The target is an MmcQ-like protein from Micrococcales: MFTIEDAMTACAAFPATELSYPFGEDTPVFKVVGKVFAVLDAEQGPGRITLKADPEDAKALVSTFAEVIPGYHMNKKHWITVALPSATVPAEDLIRDSWELVVAGLPRHQRPQG

The starting nanobody, numbered sequentially along the chain: EVQLQASGGGLVQAGGSLRLSCAASGSNFIIRNLAWYRQSPGKERELVAKSKPSYSIYADSVKGRFTISNDAAKNTVDLQMNSLKPEDTAVYYCNAKFRSLDSPYYDVYDVWGQGTQVTVSS

Backbone model:
């Protein structure tokens, strides 16, 4: 079972990650170099995490996993929302993908060192 | 640097099968994912299947008919294509996303293999 607590830990582990609560303490937002890569929400019902994805991956993920829907409050072509906890969705890999995708959009000299 | 070599295309009758193979070679890299894309004349290149460390994803048009698999020991990714239809006719490209260990920055690069033609006759 991958929980919202596991998602918090995974998001926090990436280089240059910043945590803030712009929408209140139940809605953590993780950024890398000022850009959002994860939004968590536990305020209403089961937890969820919203992550960036390539449009073709997002489409395939939504059709493959019942727990995945187009991004809540985000551009639905580029974001997905994953219901948590989950035993089937590879949420840790999806979090890594989101972080990497956001980093790829940065000018090279601003990208985290690894 | 990473190089990809694709093979296995050809002409096949509708209902038939083909297996495409793609081999990755090079040094000082970590493969993040391996994928197959295809492009028909007059259309944009589209994702067919993508292999990631813990799961695979498929375009809706190929689910149940195509299977992507990878062999880490051989650095290969294969696409088994069953129940082929004329609309599967396209040039198929393998793609890798990789991170170079020679860069001090967290950079992820794409590399593309040469296309291999798949033609499905009715």
């Amino acid at each position: 079972m991958f929980t919202i607590e596991d998602a918090m830990t995974a998001c926090a582990a990436f280089p240059a990650t910043e945590l803030s609560y712009p929408f209140g303490e139940d809605t953590p937002v993780f950024k890398v170099v000022g850009k959002v890569f994860a939004v968590l929400d536990a305020e209403q019902g089961p937890g969820r995490i919203t992550l960036k994805a390539d449009p073709e991956d997002a489409k395939a993920l939504v059709s493959t996993f019942a727990e995945v829907i187009p991004g809540y409050h985000m551009n639905k072509k580029h974001w997905i929302t994953v219901a948590l906890p989950s035993a089937t969705v590879p949420a840790e890999d999806l979090i890594r993908d989101s972080w990497e995708l956001v980093v790829a959009g940065l000018p090279r000299h601003q990208r985290p060192q690894g | 640097e990473v190089q990809l070599q694709a093979s296995g295309g050809g002409l096949v009758q509708a209902g038939g099968s083909l297996r495409l193979s793609c081999a990755a070679s090079g040094s000082n890299f970590i493969i993040r994912n391996l994928a197959w894309y295809r492009q028909s004349p007059g259309k944009e290149r589209e994702l067919v299947a993508k292999s990631k460390p813990s799961y695979s994803i498929y375009a809706d048009s190929v689910k149940g008919r195509f299977t992507i698999s990878n062999d880490a020991a051989k650095n290969t990714v294969d696409l088994q294509m069953n129940s082929l239809k004329p609309e599967d006719t396209a040039v198929y490209y393998c793609n890798a996303k990789f991170r170079s260990l020679d860069s001090p920055y967290y950079d992820v690069y794409d590399v593309w293999g040469q296309g291999t033609q798949v033609t499905v006759s009715s």

All structures and binding effects here, however plausible, are computed rather than measured.

## Design 1: R32F and S54R

Compared with the starting nanobody, our first template, R32F with S54R gives far looser predicted binding. In the template, Arg32 in CDR1 forms a salt bridge with target Glu100, and Ser54 in CDR2 hydrogen-bonds to target Asp93. The variant cannot be placed reliably. Phenylalanine cannot keep the salt bridge and arginine may crowd the serine's spot, so either could be responsible.

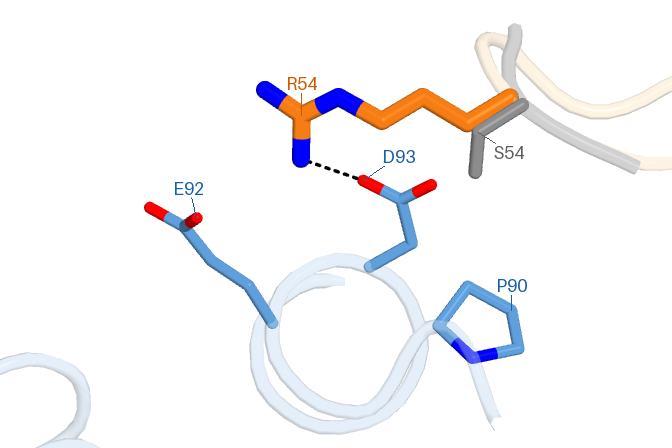
S54R near target Pro90, Glu92 and Asp93, with the old side chain gray, the new one orange and target residues blue. In every panel, a dashed line is a polar contact in that particular model; the description keeps to bonds found in a majority of the models.

## Design 2: Y105L and Y109D

With Y105L and Y109D in CDR3, predicted affinity roughly matches the template's. Tyr105 lies against target Gln113, whereas leucine leans on target Arg108. Tyr109 only grazes that arginine, and aspartate finds no lasting partner. Neither ring appears essential, and the template stays.

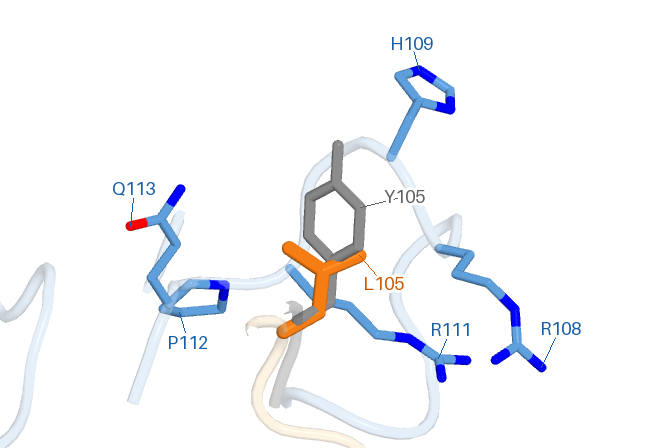
Y105L near target Arg108, His109 and Gln113.

## Design 3: S103A

The computed outcome for S103A is essentially flat. Removing this CDR3 hydroxyl costs a hydrogen bond to target Arg108, while binder Arg32 gains contact with target Arg96. The bond seems dispensable, but the change earns no place in the template.

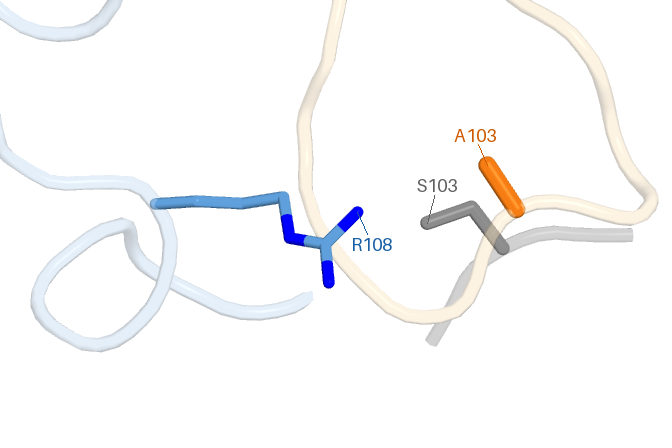
S103A beside target Arg108.

## Design 4: Y105A

Y105A produces predicted binding about equivalent to the template's. The ring's contact with target Gln113 shrinks to a light brush against that residue and target Pro112. This single change suggests that the ring adds little, and the template is kept.

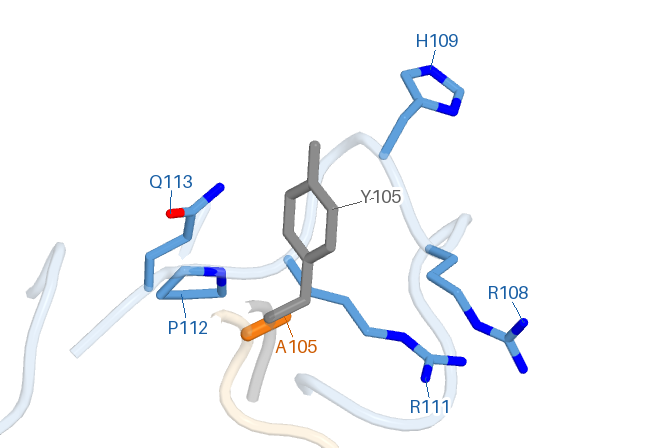
Y105A near target Arg108, Pro112 and Gln113.

## Design 5: S54L and Y58N

With S54L and Y58N in CDR2, predicted affinity falls far below the template's. No dependable complex emerges. Leucine cannot reproduce Ser54's hydrogen bond to target Asp93, while Tyr58 only skims target Ala60. Both enlargements of Ser54 have now fared badly, hinting that it should stay small and polar, though each came with a second change.

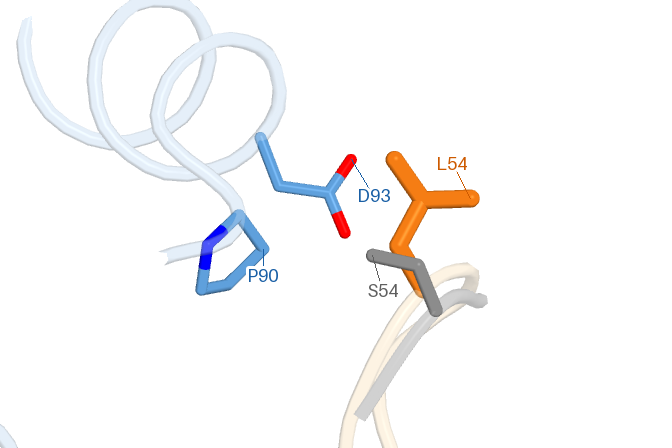
S54L near target Pro90 and Asp93.

## Design 6: L34M and K97R

The computed outcome for L34M with K97R is positive, making this the new template. In CDR3, Lys97 hardly reaches target Asp54, but the longer arginine forms a salt bridge with it. CDR1 position 34 stays off the target either way. Binder Arg32 also settles against target Glu100, and framework Leu47 gains a backbone hydrogen bond to target Glu56. The bridge is a tempting explanation, but methionine could contribute indirectly.

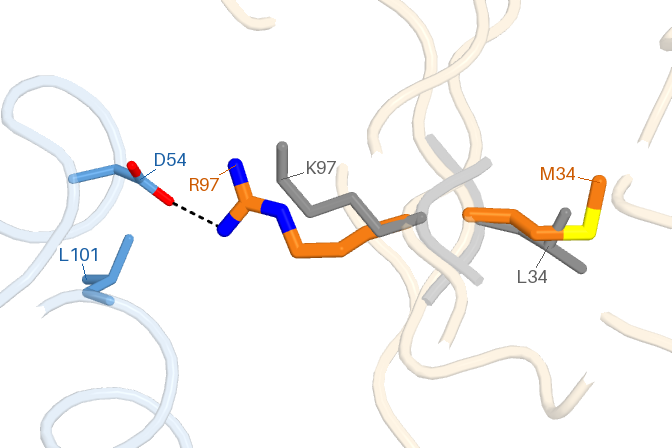
K97R and L34M, with target Asp54 and Leu101.

## Design 7: R99Y and V108H

Against the new template, R99Y with V108H produces far looser predicted binding. In the template's CDR3, Arg99 hydrogen-bonds to the backbone of target Gly114 and Val108 rests against target Glu100. The variant has no trustworthy placement, so crowding by histidine and loss of the arginine both remain possible causes.

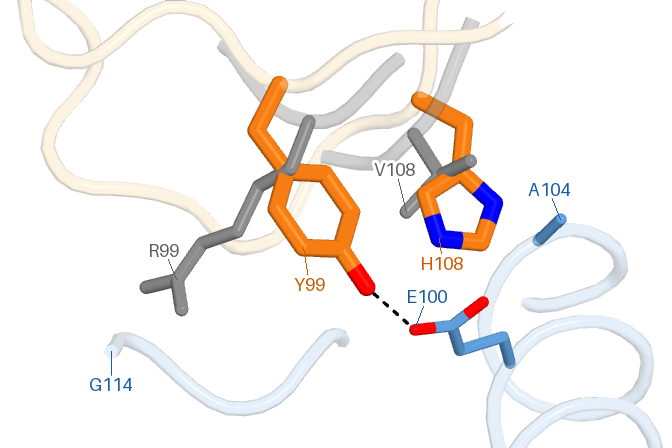
V108H and R99Y, with target Glu100, Ala104 and Gly114.

## Design 8: R99D and Y109W

With R99D and Y109W, predicted affinity drops sharply below the template's. Again the binding geometry is uncertain. Aspartate reverses Arg99's charge near target Gly114, and tryptophan adds bulk where Tyr109 just grazes target Arg108. Losing Arg99 is common to this design and the previous one, which makes it a suspect without isolating it.

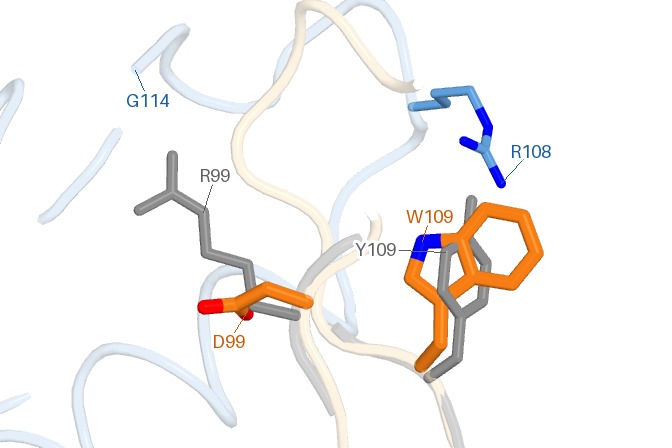
Y109W and R99D, with target Arg108 and Gly114.

## Design 9: S100L

The computed outcome for S100L is positive, and it joins the template. Neither side chain at this CDR3 position holds on to the target, so direct contacts don't explain the gain. The loop seems to shift: binder Tyr106 meets target Gly114, Tyr105 leaves target Arg111 and Gln113, and Arg99 loses its bond to Gly114. If Arg99 matters, it is probably for something beyond that bond.

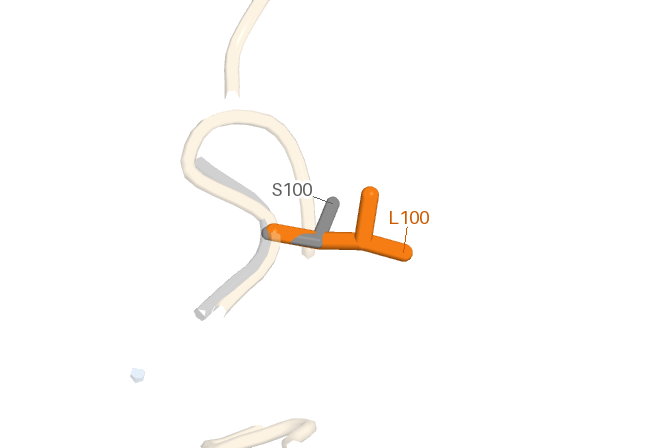
S100L, with no target residue close enough to draw.

## Design 10: K50R and Y105W

K50R with Y105W produces much looser predicted binding than the template. In CDR2, arginine keeps Lys50's packing and salt bridge with target Asp57. Tyr105, now lying against target Arg108 and His109, becomes a tryptophan that sits by target Gln113 instead. Binder Ser103 loses its bond to Arg108, and Arg32 its packing against target Glu100. Since smaller residues were tolerated at 105, the large indole may be displacing the loop.

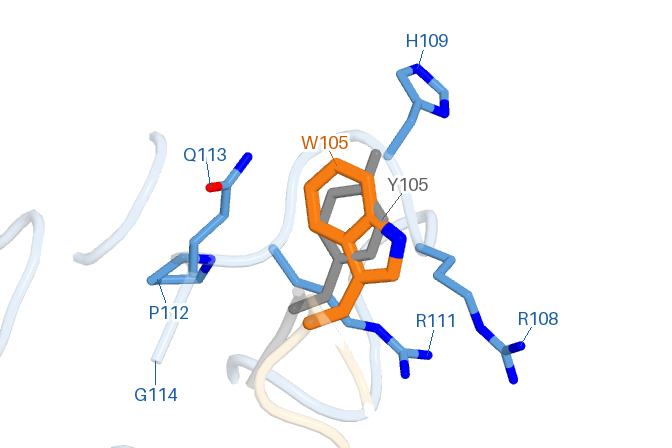
Y105W near target Arg108, His109 and Gln113.

## Design 11: K52S and F98V

With K52S and F98V, predicted affinity rises, and both changes enter the template. Serine gives up the salt bridges from CDR2 Lys52 to target Asp57 and Asp97, while CDR3 position 98 makes no lasting target contact before or after. However, binder Tyr55 gains packing against target Leu94 and a hydrogen bond to Asp97, and Arg32 meets target Arg96. Removing the lysine may let the tyrosine settle in, though valine's share is unknown.

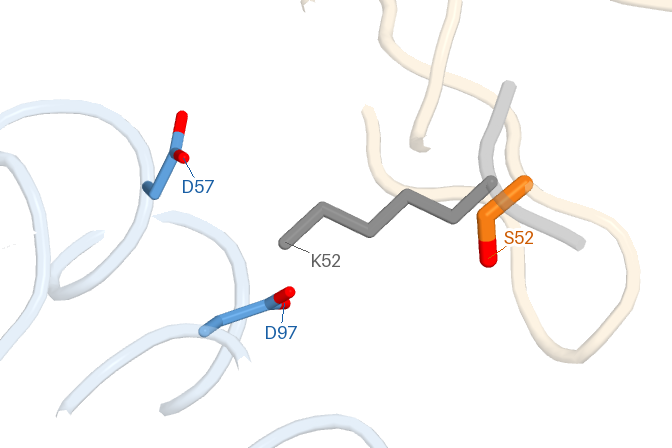
K52S near target Asp57 and Asp97.

## Design 12: Y55E

The computed outcome for Y55E is strongly negative relative to the template. Tyr55 covers target Leu61, Pro90 and Leu94 while hydrogen-bonding to target Asp97. The variant has no convincing bound arrangement. Glutamate would put charge on a hydrophobic patch and next to another acid, which likely explains the loss.

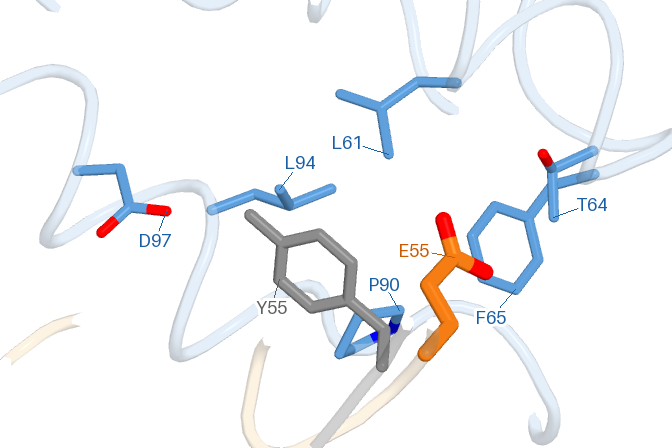
Y55E laid onto the earlier design's pose, near target Leu61, Pro90, Leu94 and Asp97.

## Design 13: K50R and S103T

K50R with S103T produces about the same predicted binding as the template, which stays. Arginine again preserves the bridge to target Asp57. Threonine drops Ser103's hydrogen bond and only brushes target Arg108 and Gly114, while binder Tyr106 picks up target Val103. Tolerance of K50R here points toward tryptophan as the problem in design 10.

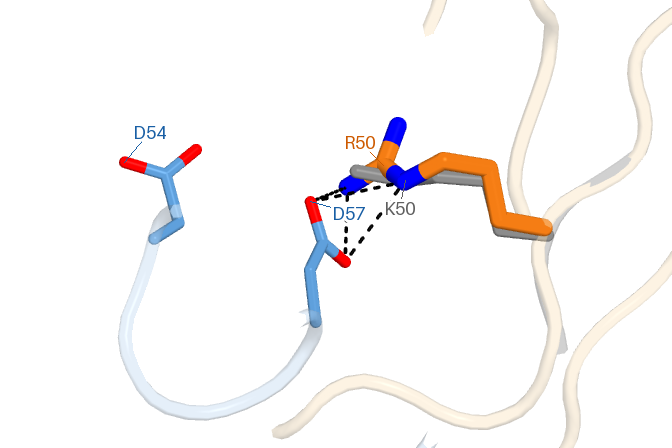
K50R near target Asp54 and Asp57.

## Design 14: S103T and Y106S

With S103T and Y106S, predicted affinity is far lower than the template's. Tyr106 lies across target Trp99 and Glu100, hydrogen-bonds to Glu100 and pairs backbones with target Pro112. Serine still touches Trp99 and bonds to the Pro112 backbone, but loses Glu100. Binder Pro104 loses its backbone bond to target Gly114, and threonine again misses target Arg108. As S103T was tolerated in design 13, the missing ring is the likelier cause.

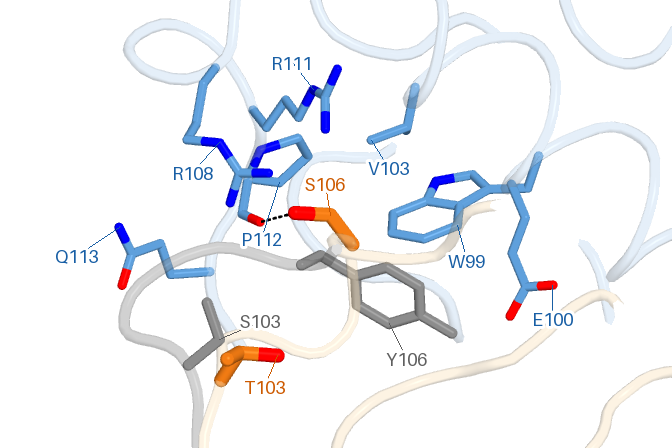
Y106S and S103T, with target Trp99, Glu100, Arg108 and Pro112.

## Design 15: I57V and R97Y

The computed outcome for I57V with R97Y is strongly negative. Ile57 in CDR2 spans target Asp57, Ala60, Leu61 and Thr64; the shorter valine loses the last two and gains Glu56. Binder Arg97 by now only grazes target Asp54 and Leu101, and tyrosine makes similarly faint contacts. Hydrogen bonds from binder Leu47, Tyr55 and Asp60 also disappear. This face may have slipped, though either change could cause that.

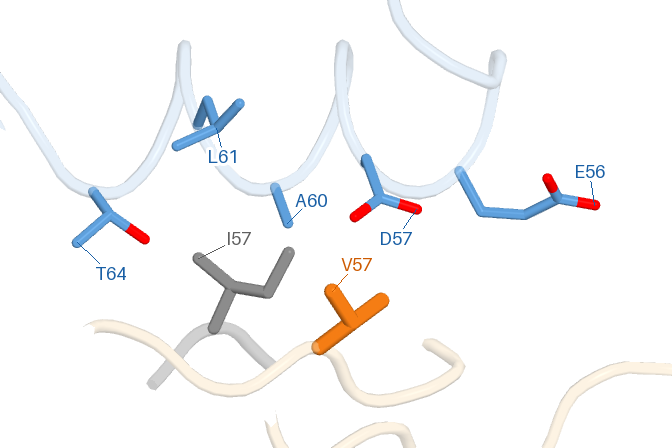
I57V near target Glu56, Asp57, Ala60, Leu61 and Thr64.

## Design 16: R32A

R32A produces looser predicted binding than the template. Alanine gives up the salt bridge to target Glu100 and the packing against both Glu100 and Arg96. The bridge and packing apparently outweigh any repulsion from Arg96, and new CDR3 contacts with target Ala104, Arg108 and Arg111 do not make up the difference.

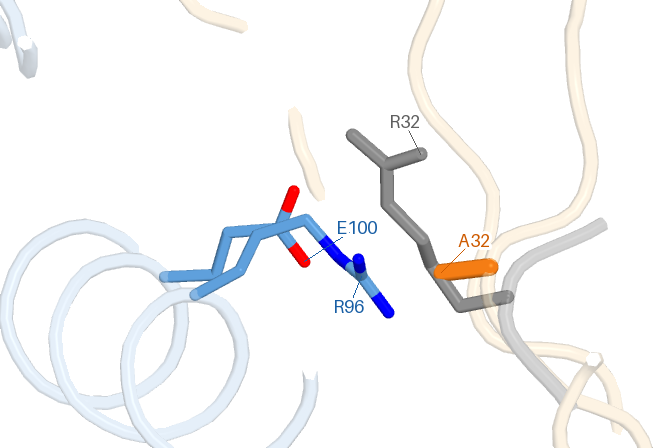
R32A near target Arg96 and Glu100.

## Design 17: Y106P and Y109H

With Y106P and Y109H, predicted affinity falls far below the template's. Proline touches target Trp99 and Gln113, but lacks both a hydroxyl and a backbone NH, and Tyr106's bonds to target Glu100 and Pro112 vanish. Binder Ser103 and Asp107 also lose their polar links to target Arg108. Position 109 stays clear of the target either way, so proline is the likelier cause.

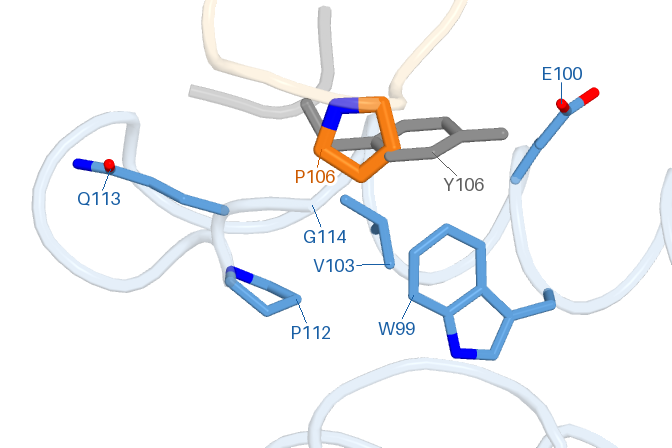
Y106P near target Trp99, Glu100, Pro112 and Gln113.

## What the predictions favor

The best overall is design 11, carrying L34M, K52S, K97R, F98V and S100L, with far better predicted binding than the start: EVQLQASGGGLVQAGGSLRLSCAASGSNFIIRNMAWYRQSPGKERELVAKSSPSYSIYADSVKGRFTISNDAAKNTVDLQMNSLKPEDTAVYYCNARVRLLDSPYYDVYDVWGQGTQVTVSS

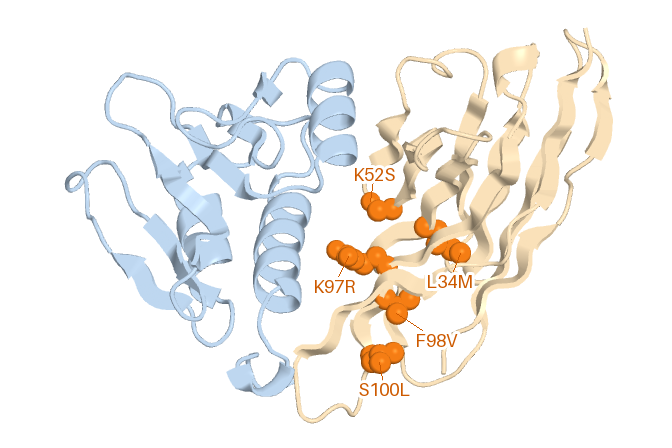
The final complex, with the target pale blue, the binder pale orange and side chains that differ from the start as orange spheres.

The predictions favor two tyrosine anchors, each combining a packing ring with a hydrogen bond: binder Tyr55 on target Leu61, Pro90, Leu94 and Asp97, and binder Tyr106 on target Trp99 and Glu100. They also favor Arg32 opposite target Glu100. With less certainty, the binder needs a small polar residue at 54 for target Asp93, isoleucine at 57 along the neighboring helix, and arginine at 99.

Lysine or arginine at binder position 50 pairs with target Asp57, and binder Asp107 pairs with target Arg108 and Arg111, although neither charge was removed as a test. Binder positions 103 and 105 tolerate smaller side chains.

The changes to avoid are an acid at 55, loss of Arg32, and probably loss of the ring at 106 or extra bulk at 54 and 105. More salt bridges are not automatically favored: the best design gives up those of Lys52, and its five changed residues have little or no direct contact with the target, suggesting that they help by positioning the residues that do.